Student: The target is the arginine repressor from Bacillota, a regulator of arginine metabolism genes. Where does the binder sit?

Tutor: Its second and fourth helices cover a patch of target helices and neighboring loops. All structures and outcomes here are computed predictions, and none is a measurement.

Student: The target sequence is: MMYTKKRRLEKILELIEKQNIQTQDELVTYLNEAGYNVTQATVSRDIKNLRLVKVALDNNVFVYARSEQTNQKNFDEKLREVFSSSVISINPAGNIIVVKTISGAAQAAASAIDKAGFREIVGSIAGDDTIMIVTKTEKHSEYVCSKLSEMRS

The starting design, an 82-residue minibinder, is: SDRIRRLLERFKRAQSEEELEEAFVEAYQEAVRMLLRGERLSPEERRLAEEFGREARRKGIDRRELRVYELIYELLLEMQAQ

This is the structural model for those sequences.
Amino acid sequence: MMYTKKRRLEKILELIEKQNIQTQDELVTYLNEAGYNVTQATVSRDIKNLRLVKVALDNNVFVYARSEQTNQKNFDEKLREVFSSSVISINPAGNIIVVKTISGAAQAAASAIDKAGFREIVGSIAGDDTIMIVTKTEKHSEYVCSKLSEMRS
Amino acid sequence: SDRIRRLLERFKRAQSEEELEEAFVEAYQEAVRMLLRGERLSPEERRLAEEFGREARRKGIDRRELRVYELIYELLLEMQAQ
């Protein structure tokens, strides 16, 4: 089966999370064992592209890991994808916004909304498939609703 | 832990689409709770969560639900790498 660059990079990230990989040669070995047919030059470029760093474990052992800047960006991007993948509808009702989600996803989708940090939101609650958001005014509700619709896209 | 194992066994034993969906949603909500509380997965819990994802794909769980489950699992792993 053909392997894309995307699948190779994802495998690298998986490997460094599950294994204590200390050297580029180890990473090359693991990738070749998984069938990716890579050279050290390819892995060196992948390490740069992924912005991997070496971090200390114990006893002067250093392993490859994502940088904190890259981890924060990836976390935020995945959280936004949780929102876009789970939200079914977003509807204003005066100064309340009702967000419907797939079953069981309301709390996760609400976490994405909280991360977005809207000052206009007074508060919200999330059930199983519904988020209710309260704003101070109807204009605030319309604004937030438009922004949430943009996050969905 | 024992909760994740029990959920997986219930999911495997499900005999109807409704039972299958209920077990998956419960496991999914557990993963969401862990994420929101910043809880870590033990090695055994990681293994069970991965097995859950494979079983869900094999049994034809809805694509949107499966994608959200996969994202939550990835977020849990990313928290633990920090």
């Amino acid at each position: 089966m053909m392997y894309t660059k995307k699948r190779r990079l994802e495998k690298i990230l998986e490997l460094i999370e599950k294994q204590n990989i200390q050297t580029q040669d180890e990473l090359v070995t693991y990738l070749n064992e998984a069938g990716y047919n890579v050279t050290q030059a390819t892995v060196s470029r992948d390490i740069k592209n992924l912005r991997l760093v070496k971090v200390a474990l114990d006893n002067n052992v250093f392993v490859y890991a994502r940088s904190e800047q890259t981890n924060q960006k990836n976390f935020d991007e995945k959280l936004r994808e949780v929102f876009s993948s789970s939200v079914i509808s977003i509807n204003p009702a005066g100064n309340i916004i009702v967000v419907k989600t797939i079953s069981g996803a309301a709390q996760a989708a609400a976490s994405a909304i909280d991360k977005a940090g809207f000052r206009e939101i007074v508060g919200s609650i999330a059930g199983d498939d519904t988020i209710m958001i309260v704003t101070k005014t109807e204009k605030h509700s319309e604004y937030v609703c438009s922004k949430l619709s943009e996050m969905r896209s | 832990s024992d909760r994740i194992r029990r959920l997986l066994e219930r999911f495997k034993r499900a005999q109807s689409e409704e039972e299958l969906e209920e077990a998956f949603v419960e496991a999914y909500q557990e993963a969401v709770r862990m994420l929101l509380r910043g809880e870590r997965l033990s090695p055994e819990e990681r293994r069970l969560a991965e097995e859950f994802g494979r079983e869900a794909r094999r049994k034809g769980i809805d694509r949107r639900e499966l994608r959200v489950y996969e994202l939550i699992y990835e977020l849990l792993l990313e928290m633990q790498a920090q």

What happens when binder Gln80, which has no steady target contact, goes to Asn?

Tutor: Predicted affinity is essentially unchanged. Asn only grazes target Glu17, so this position probably contributes little. The starting design remains the best design so far.

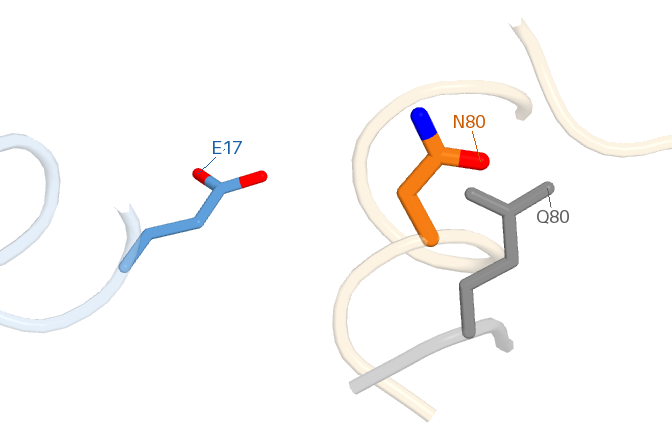
Gln80 to Asn near target Glu17, with the old side chain gray, the new one orange and target residues blue. In every panel, a dashed line is a polar contact in that particular model; the description keeps to bonds found in a majority of the models.

Student: Binder Leu71 lies against target Glu81 and Val82. What about Leu71 to Asp?

Tutor: The modelled interface deteriorates sharply, with no reliable placement of the binder. Asp likely sacrifices nonpolar contact with Val82 while bringing negative charge beside Glu81.

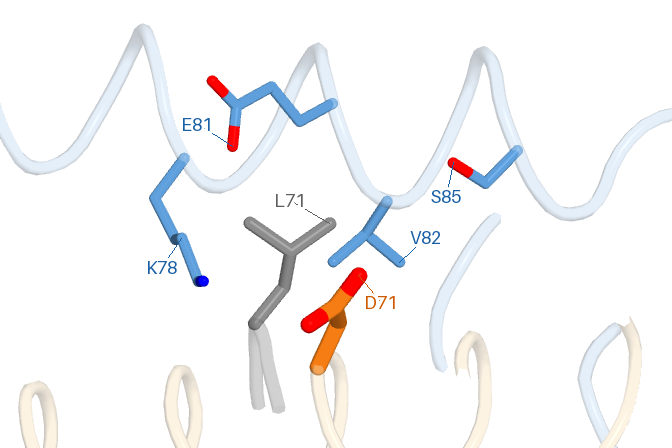
Leu71 to Asp, with target Lys78, Glu81, Val82 and Ser85.

Student: On the second helix, binder Gln29 touches target Gly104 and hydrogen-bonds to Asp128. And Gln29 to Val?

Tutor: Predicted affinity is lower, and the binding position becomes uncertain. Val is shorter and its side chain cannot donate that hydrogen bond, which may explain the loss.

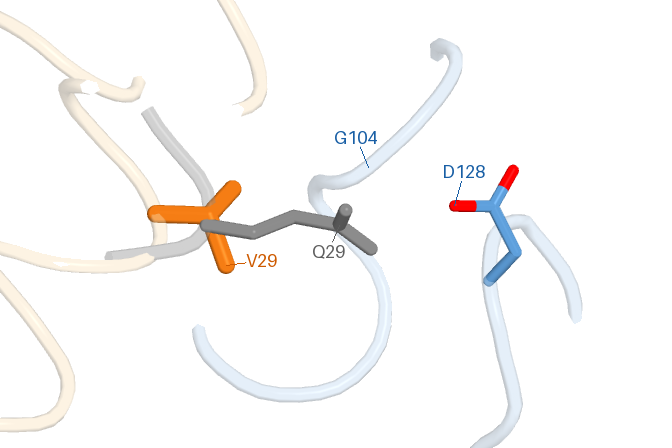
Gln29 to Val, laid onto the earlier pose, with target Gly104 and Asp128.

Student: Binder Arg64 rests on target Ser85 and hydrogen-bonds to its backbone. How does Arg64 to Leu fare?

Tutor: It is predicted to destabilize the complex, and no convincing pose emerges. Leu lacks arginine's reach and hydrogen-bond donors, and either could matter.

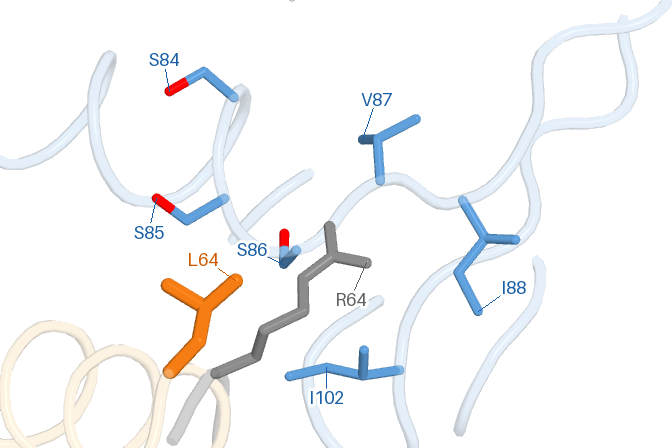
Arg64 to Leu, with target Ser84 through Ile88 and Ile102.

Student: What about Arg64 to Glu, at that same contact with target Ser85?

Tutor: Predicted affinity is much lower, with no dependable pose. A backbone carbonyl needs a donor, and Glu would probably present it with unfavorable oxygens instead.

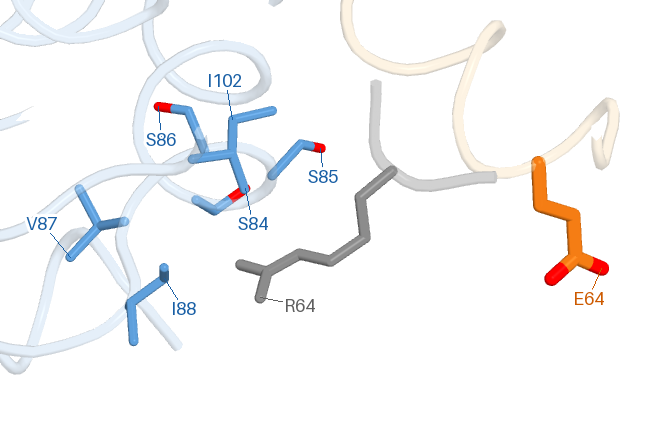
Arg64 to Glu, laid onto the earlier pose, with target Ser84 through Ile88 and Ile102.

Student: Binder Arg67 forms a salt bridge with target Glu81. What does Arg67 to Gln do?

Tutor: The modelled interface deteriorates, and the binder's placement is unclear. Gln is polar but neutral, so the missing charge pair is the likely cost.

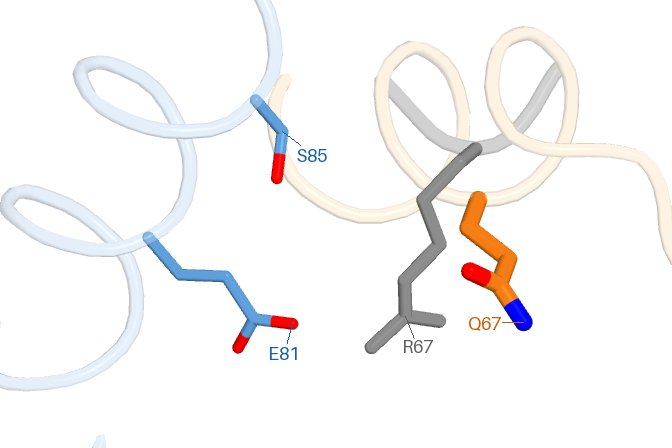
Arg67 to Gln, with target Glu81 and Ser85.

Student: Binder Glu78 lies against target Lys78 and forms a salt bridge with it. And Glu78 to Lys?

Tutor: That candidate is predicted to destabilize the complex, leaving the pose in doubt. Two lysines side by side would plausibly repel each other.

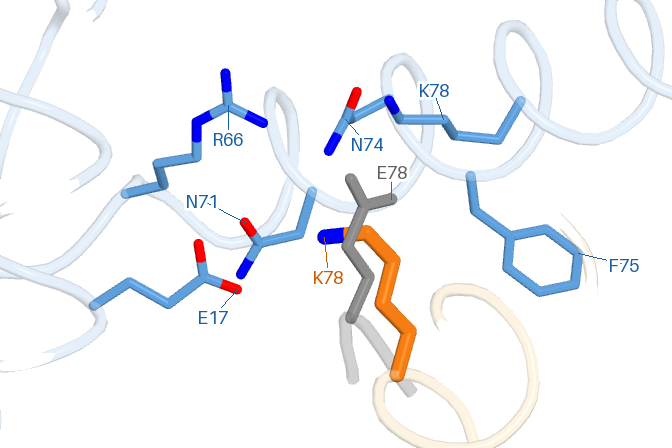
Glu78 to Lys, with target residues including Asn71, Asn74, Phe75 and Lys78.

Student: Back at binder Gln29, beside target Gly104 and Asp128, what about Gln29 to Glu?

Tutor: Predicted affinity is lower, again without a settled pose. Glu keeps the shape but replaces a donor with a negative charge near Asp128. Together with Val, this suggests the amide matters.

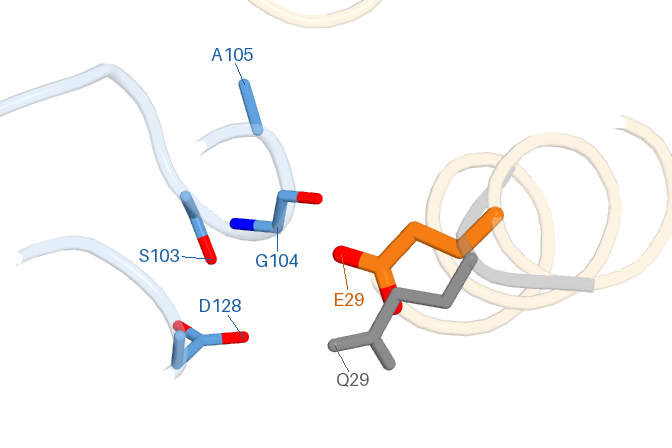
Gln29 to Glu, laid onto the earlier pose, with target Ser103, Gly104, Ala105 and Asp128.

Student: How about binder Leu71 to Asn, over target Glu81 and Val82?

Tutor: The modelled interface deteriorates badly, and no trustworthy pose remains. Asn is neutral, so charge alone seems not to explain the Asp result. Both give up leucine's nonpolar surface.

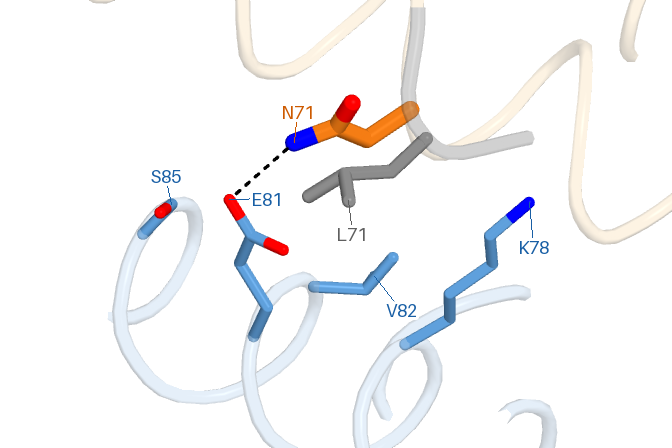
Leu71 to Asn, with target Lys78, Glu81, Val82 and Ser85.

Student: And binder Glu78 to Ile, where Glu pairs with target Lys78?

Tutor: The modelled interface improves, making this the best design so far. Ile packs against target Asn74 and Phe75, and binder Leu36 now meets target Gln107. Nonpolar contact with the ring apparently outweighs the lost salt bridge.

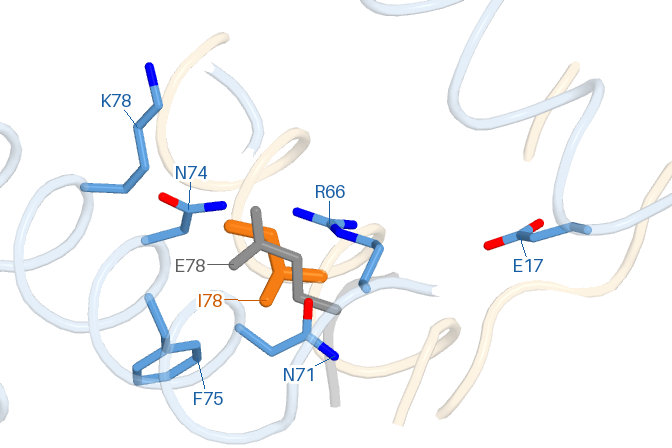
Glu78 to Ile, with target residues including Asn71, Asn74, Phe75 and Lys78.

Student: With Ile78 kept in the binder, what does Leu71 to Lys do against target Glu81 and Val82?

Tutor: It is predicted to destabilize the complex greatly, with no clear placement. Lys could in principle pair with Glu81, but a charged side chain probably serves poorly over Val82.

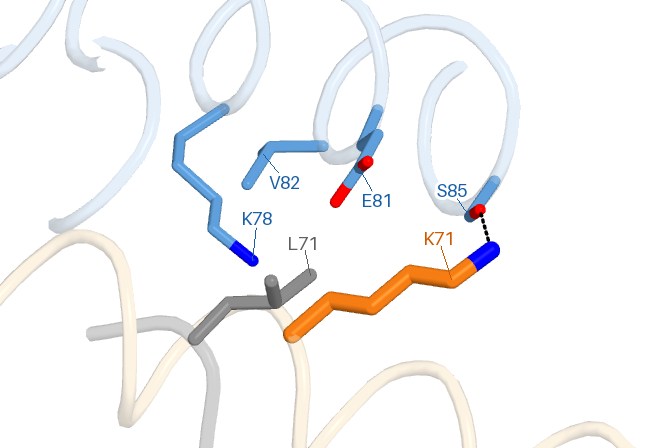
Leu71 to Lys, with target Lys78, Glu81, Val82 and Ser85.

Student: Binder Arg64 now hydrogen-bonds to the backbone of target Ser85 and Val87, touches Ile102, and lies near the like-charged Arg152. What about Arg64 to Val?

Tutor: Predicted affinity is far lower, and the pose is unresolved. Any relief from charge repulsion seems small beside losing the reach to that backbone.

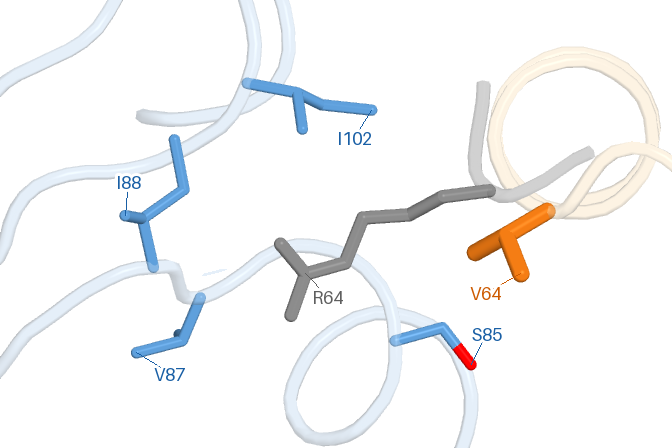
Arg64 to Val, with target Ser85, Val87, Ile88 and Ile102.

Student: And Arg64 to Thr, facing those same target residues?

Tutor: The modelled interface deteriorates severely, with no reliable pose. Thr has a hydroxyl, but is probably too short to use it here.

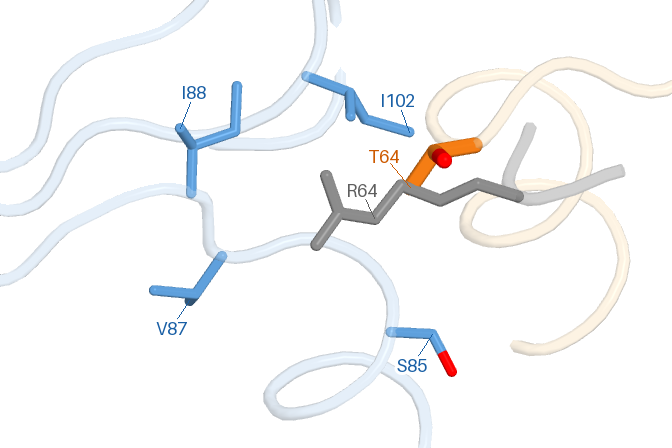
Arg64 to Thr, laid onto the earlier pose, with target Ser85, Val87, Ile88 and Ile102.

Student: Binder Leu75 nestles against target Phe75, Lys78 and Leu79. How does Leu75 to Met do?

Tutor: It is predicted to stabilize the complex, giving a new best design so far. Met touches the same residues, while binder Leu71 and Glu74 gain contact with target Lys78. Its flexible, unbranched chain may let the helix settle more snugly.

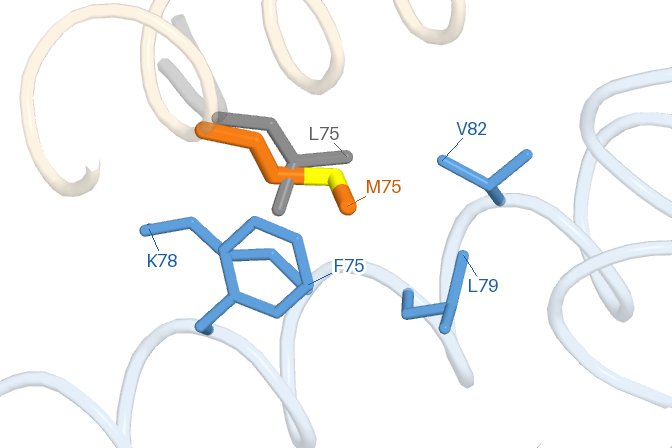
Leu75 to Met, with target Phe75, Lys78, Leu79 and Val82.

Student: In that design, binder Arg64 touches target Ser85 and Ile102 and hydrogen-bonds to the Ser85 backbone. What about Arg64 to Lys?

Tutor: Predicted affinity is much lower. Lys only brushes target Ser85, Val87 and Ile102. Positive charge appears insufficient without arginine's longer reach and flat guanidinium group.

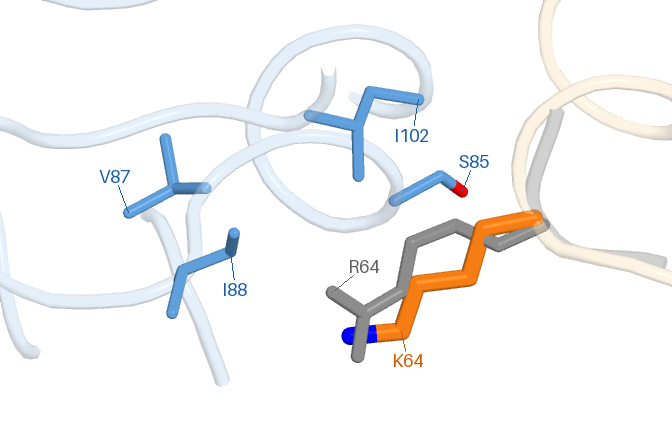
Arg64 to Lys, with target Ser85, Val87, Ile88 and Ile102.

Student: Binder Ala31, on the second helix, makes no steady target contact. And Ala31 to Gly?

Tutor: The modelled interface improves, and this becomes the best design so far. Gly makes no steady contact either, and binder Arg64 stops packing against target Ser85. The contacts do not explain the gain.

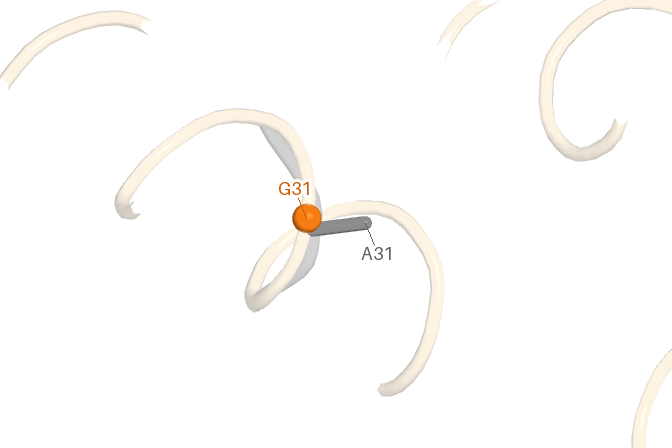
Ala31 to Gly, with the old binder laid onto the new pose and no target residue close enough to draw.

Student: Binder Leu71 now touches target Lys78, Glu81 and Val82. What does Leu71 to Phe do?

Tutor: It is predicted to destabilize the complex strongly, leaving no credible pose. Phe is nonpolar, but its ring may be too bulky. This spot seems to need leucine's shape as well as its chemistry.

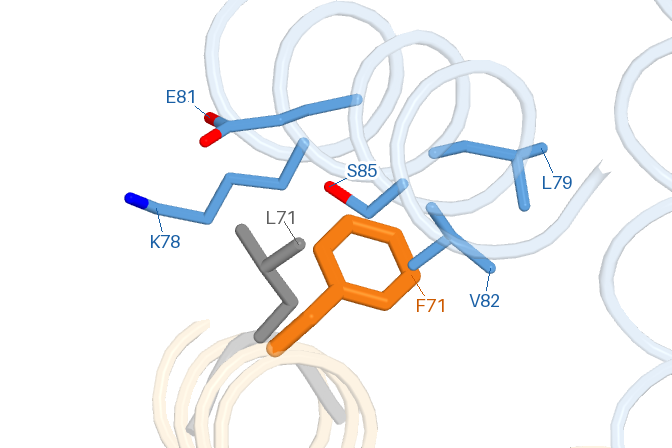
Leu71 to Phe, laid onto the earlier pose, with target Lys78, Leu79, Glu81, Val82 and Ser85.

Student: What about binder Arg67 to Leu, at the salt bridge with target Glu81?

Tutor: Predicted affinity is far lower, and the binder has no definite placement. Like Gln, Leu removes the charge pair, and it offers Glu81 no polar partner, which probably adds to the cost.

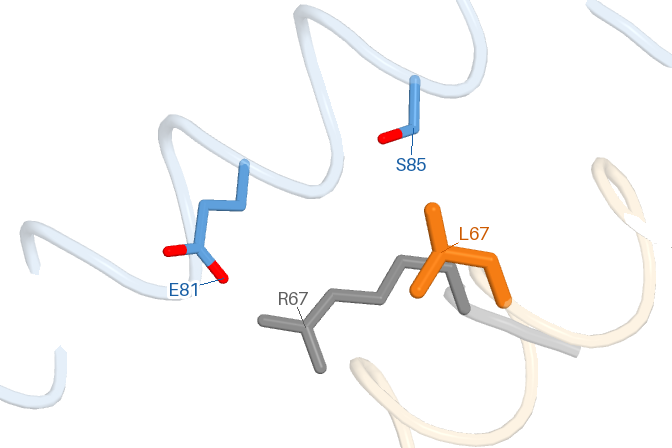
Arg67 to Leu, with target Glu81 and Ser85.

Student: Binder Val32 sits on target Ala108. How does Val32 to Phe fare?

Tutor: Predicted affinity is higher, so the mutation is kept. Phe covers target Gln107, Ala108 and Ser111, and binder Arg67 gains contact with target Ser85, although binder Arg64 loses a hydrogen bond to the target's Val87 backbone. The ring likely fills room that Val left unused.

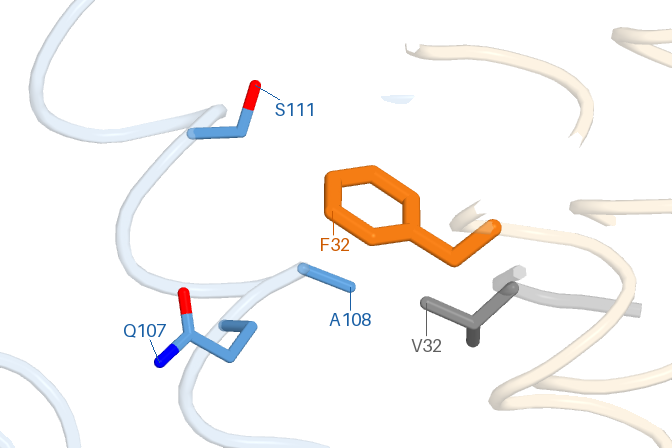
Val32 to Phe, with target Gln107, Ala108 and Ser111.

Student: Which design comes out best overall?

Tutor: That one, combining Glu78 to Ile, Leu75 to Met, Ala31 to Gly and Val32 to Phe. Its predicted affinity is far higher than the starting design's, and its interface is modelled with confidence.

Its sequence is: SDRIRRLLERFKRAQSEEELEEAFVEAYQEGFRMLLRGERLSPEERRLAEEFGREARRKGIDRRELRVYELIYEMLLIMQAQ

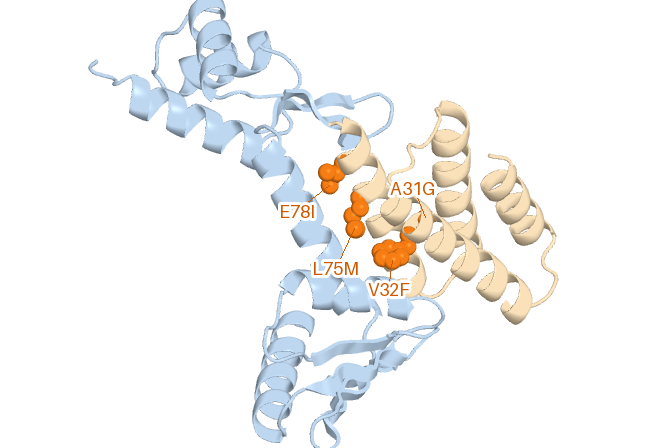
The final complex, with the target pale blue, the binder pale orange and side chains that differ from the start as orange spheres.

Student: So what does this target want from a binder?

Tutor: The predictions favor nonpolar packing along the binder's fourth helix: Leu71 over target Val82, Met75 against target Phe75 and Leu79, and Ile78 beside target Phe75. On the second helix, they favor a broad ring at position 32 over target Ala108, and Gly at 31 for reasons that remain unclear.

They also favor keeping binder Arg67 paired with target Glu81, binder Gln29 by target Gly104, and binder Arg64 by target Ile102. The last two outdo every replacement tried, although their early hydrogen bonds are not evident in the final model, so those explanations stay tentative.

In the binder, they argue against shorter side chains at 64, even Lys, neutral ones at 67, Val or Glu at 29, positive charge at 78, and polar, charged or bulky aromatic residues at 71.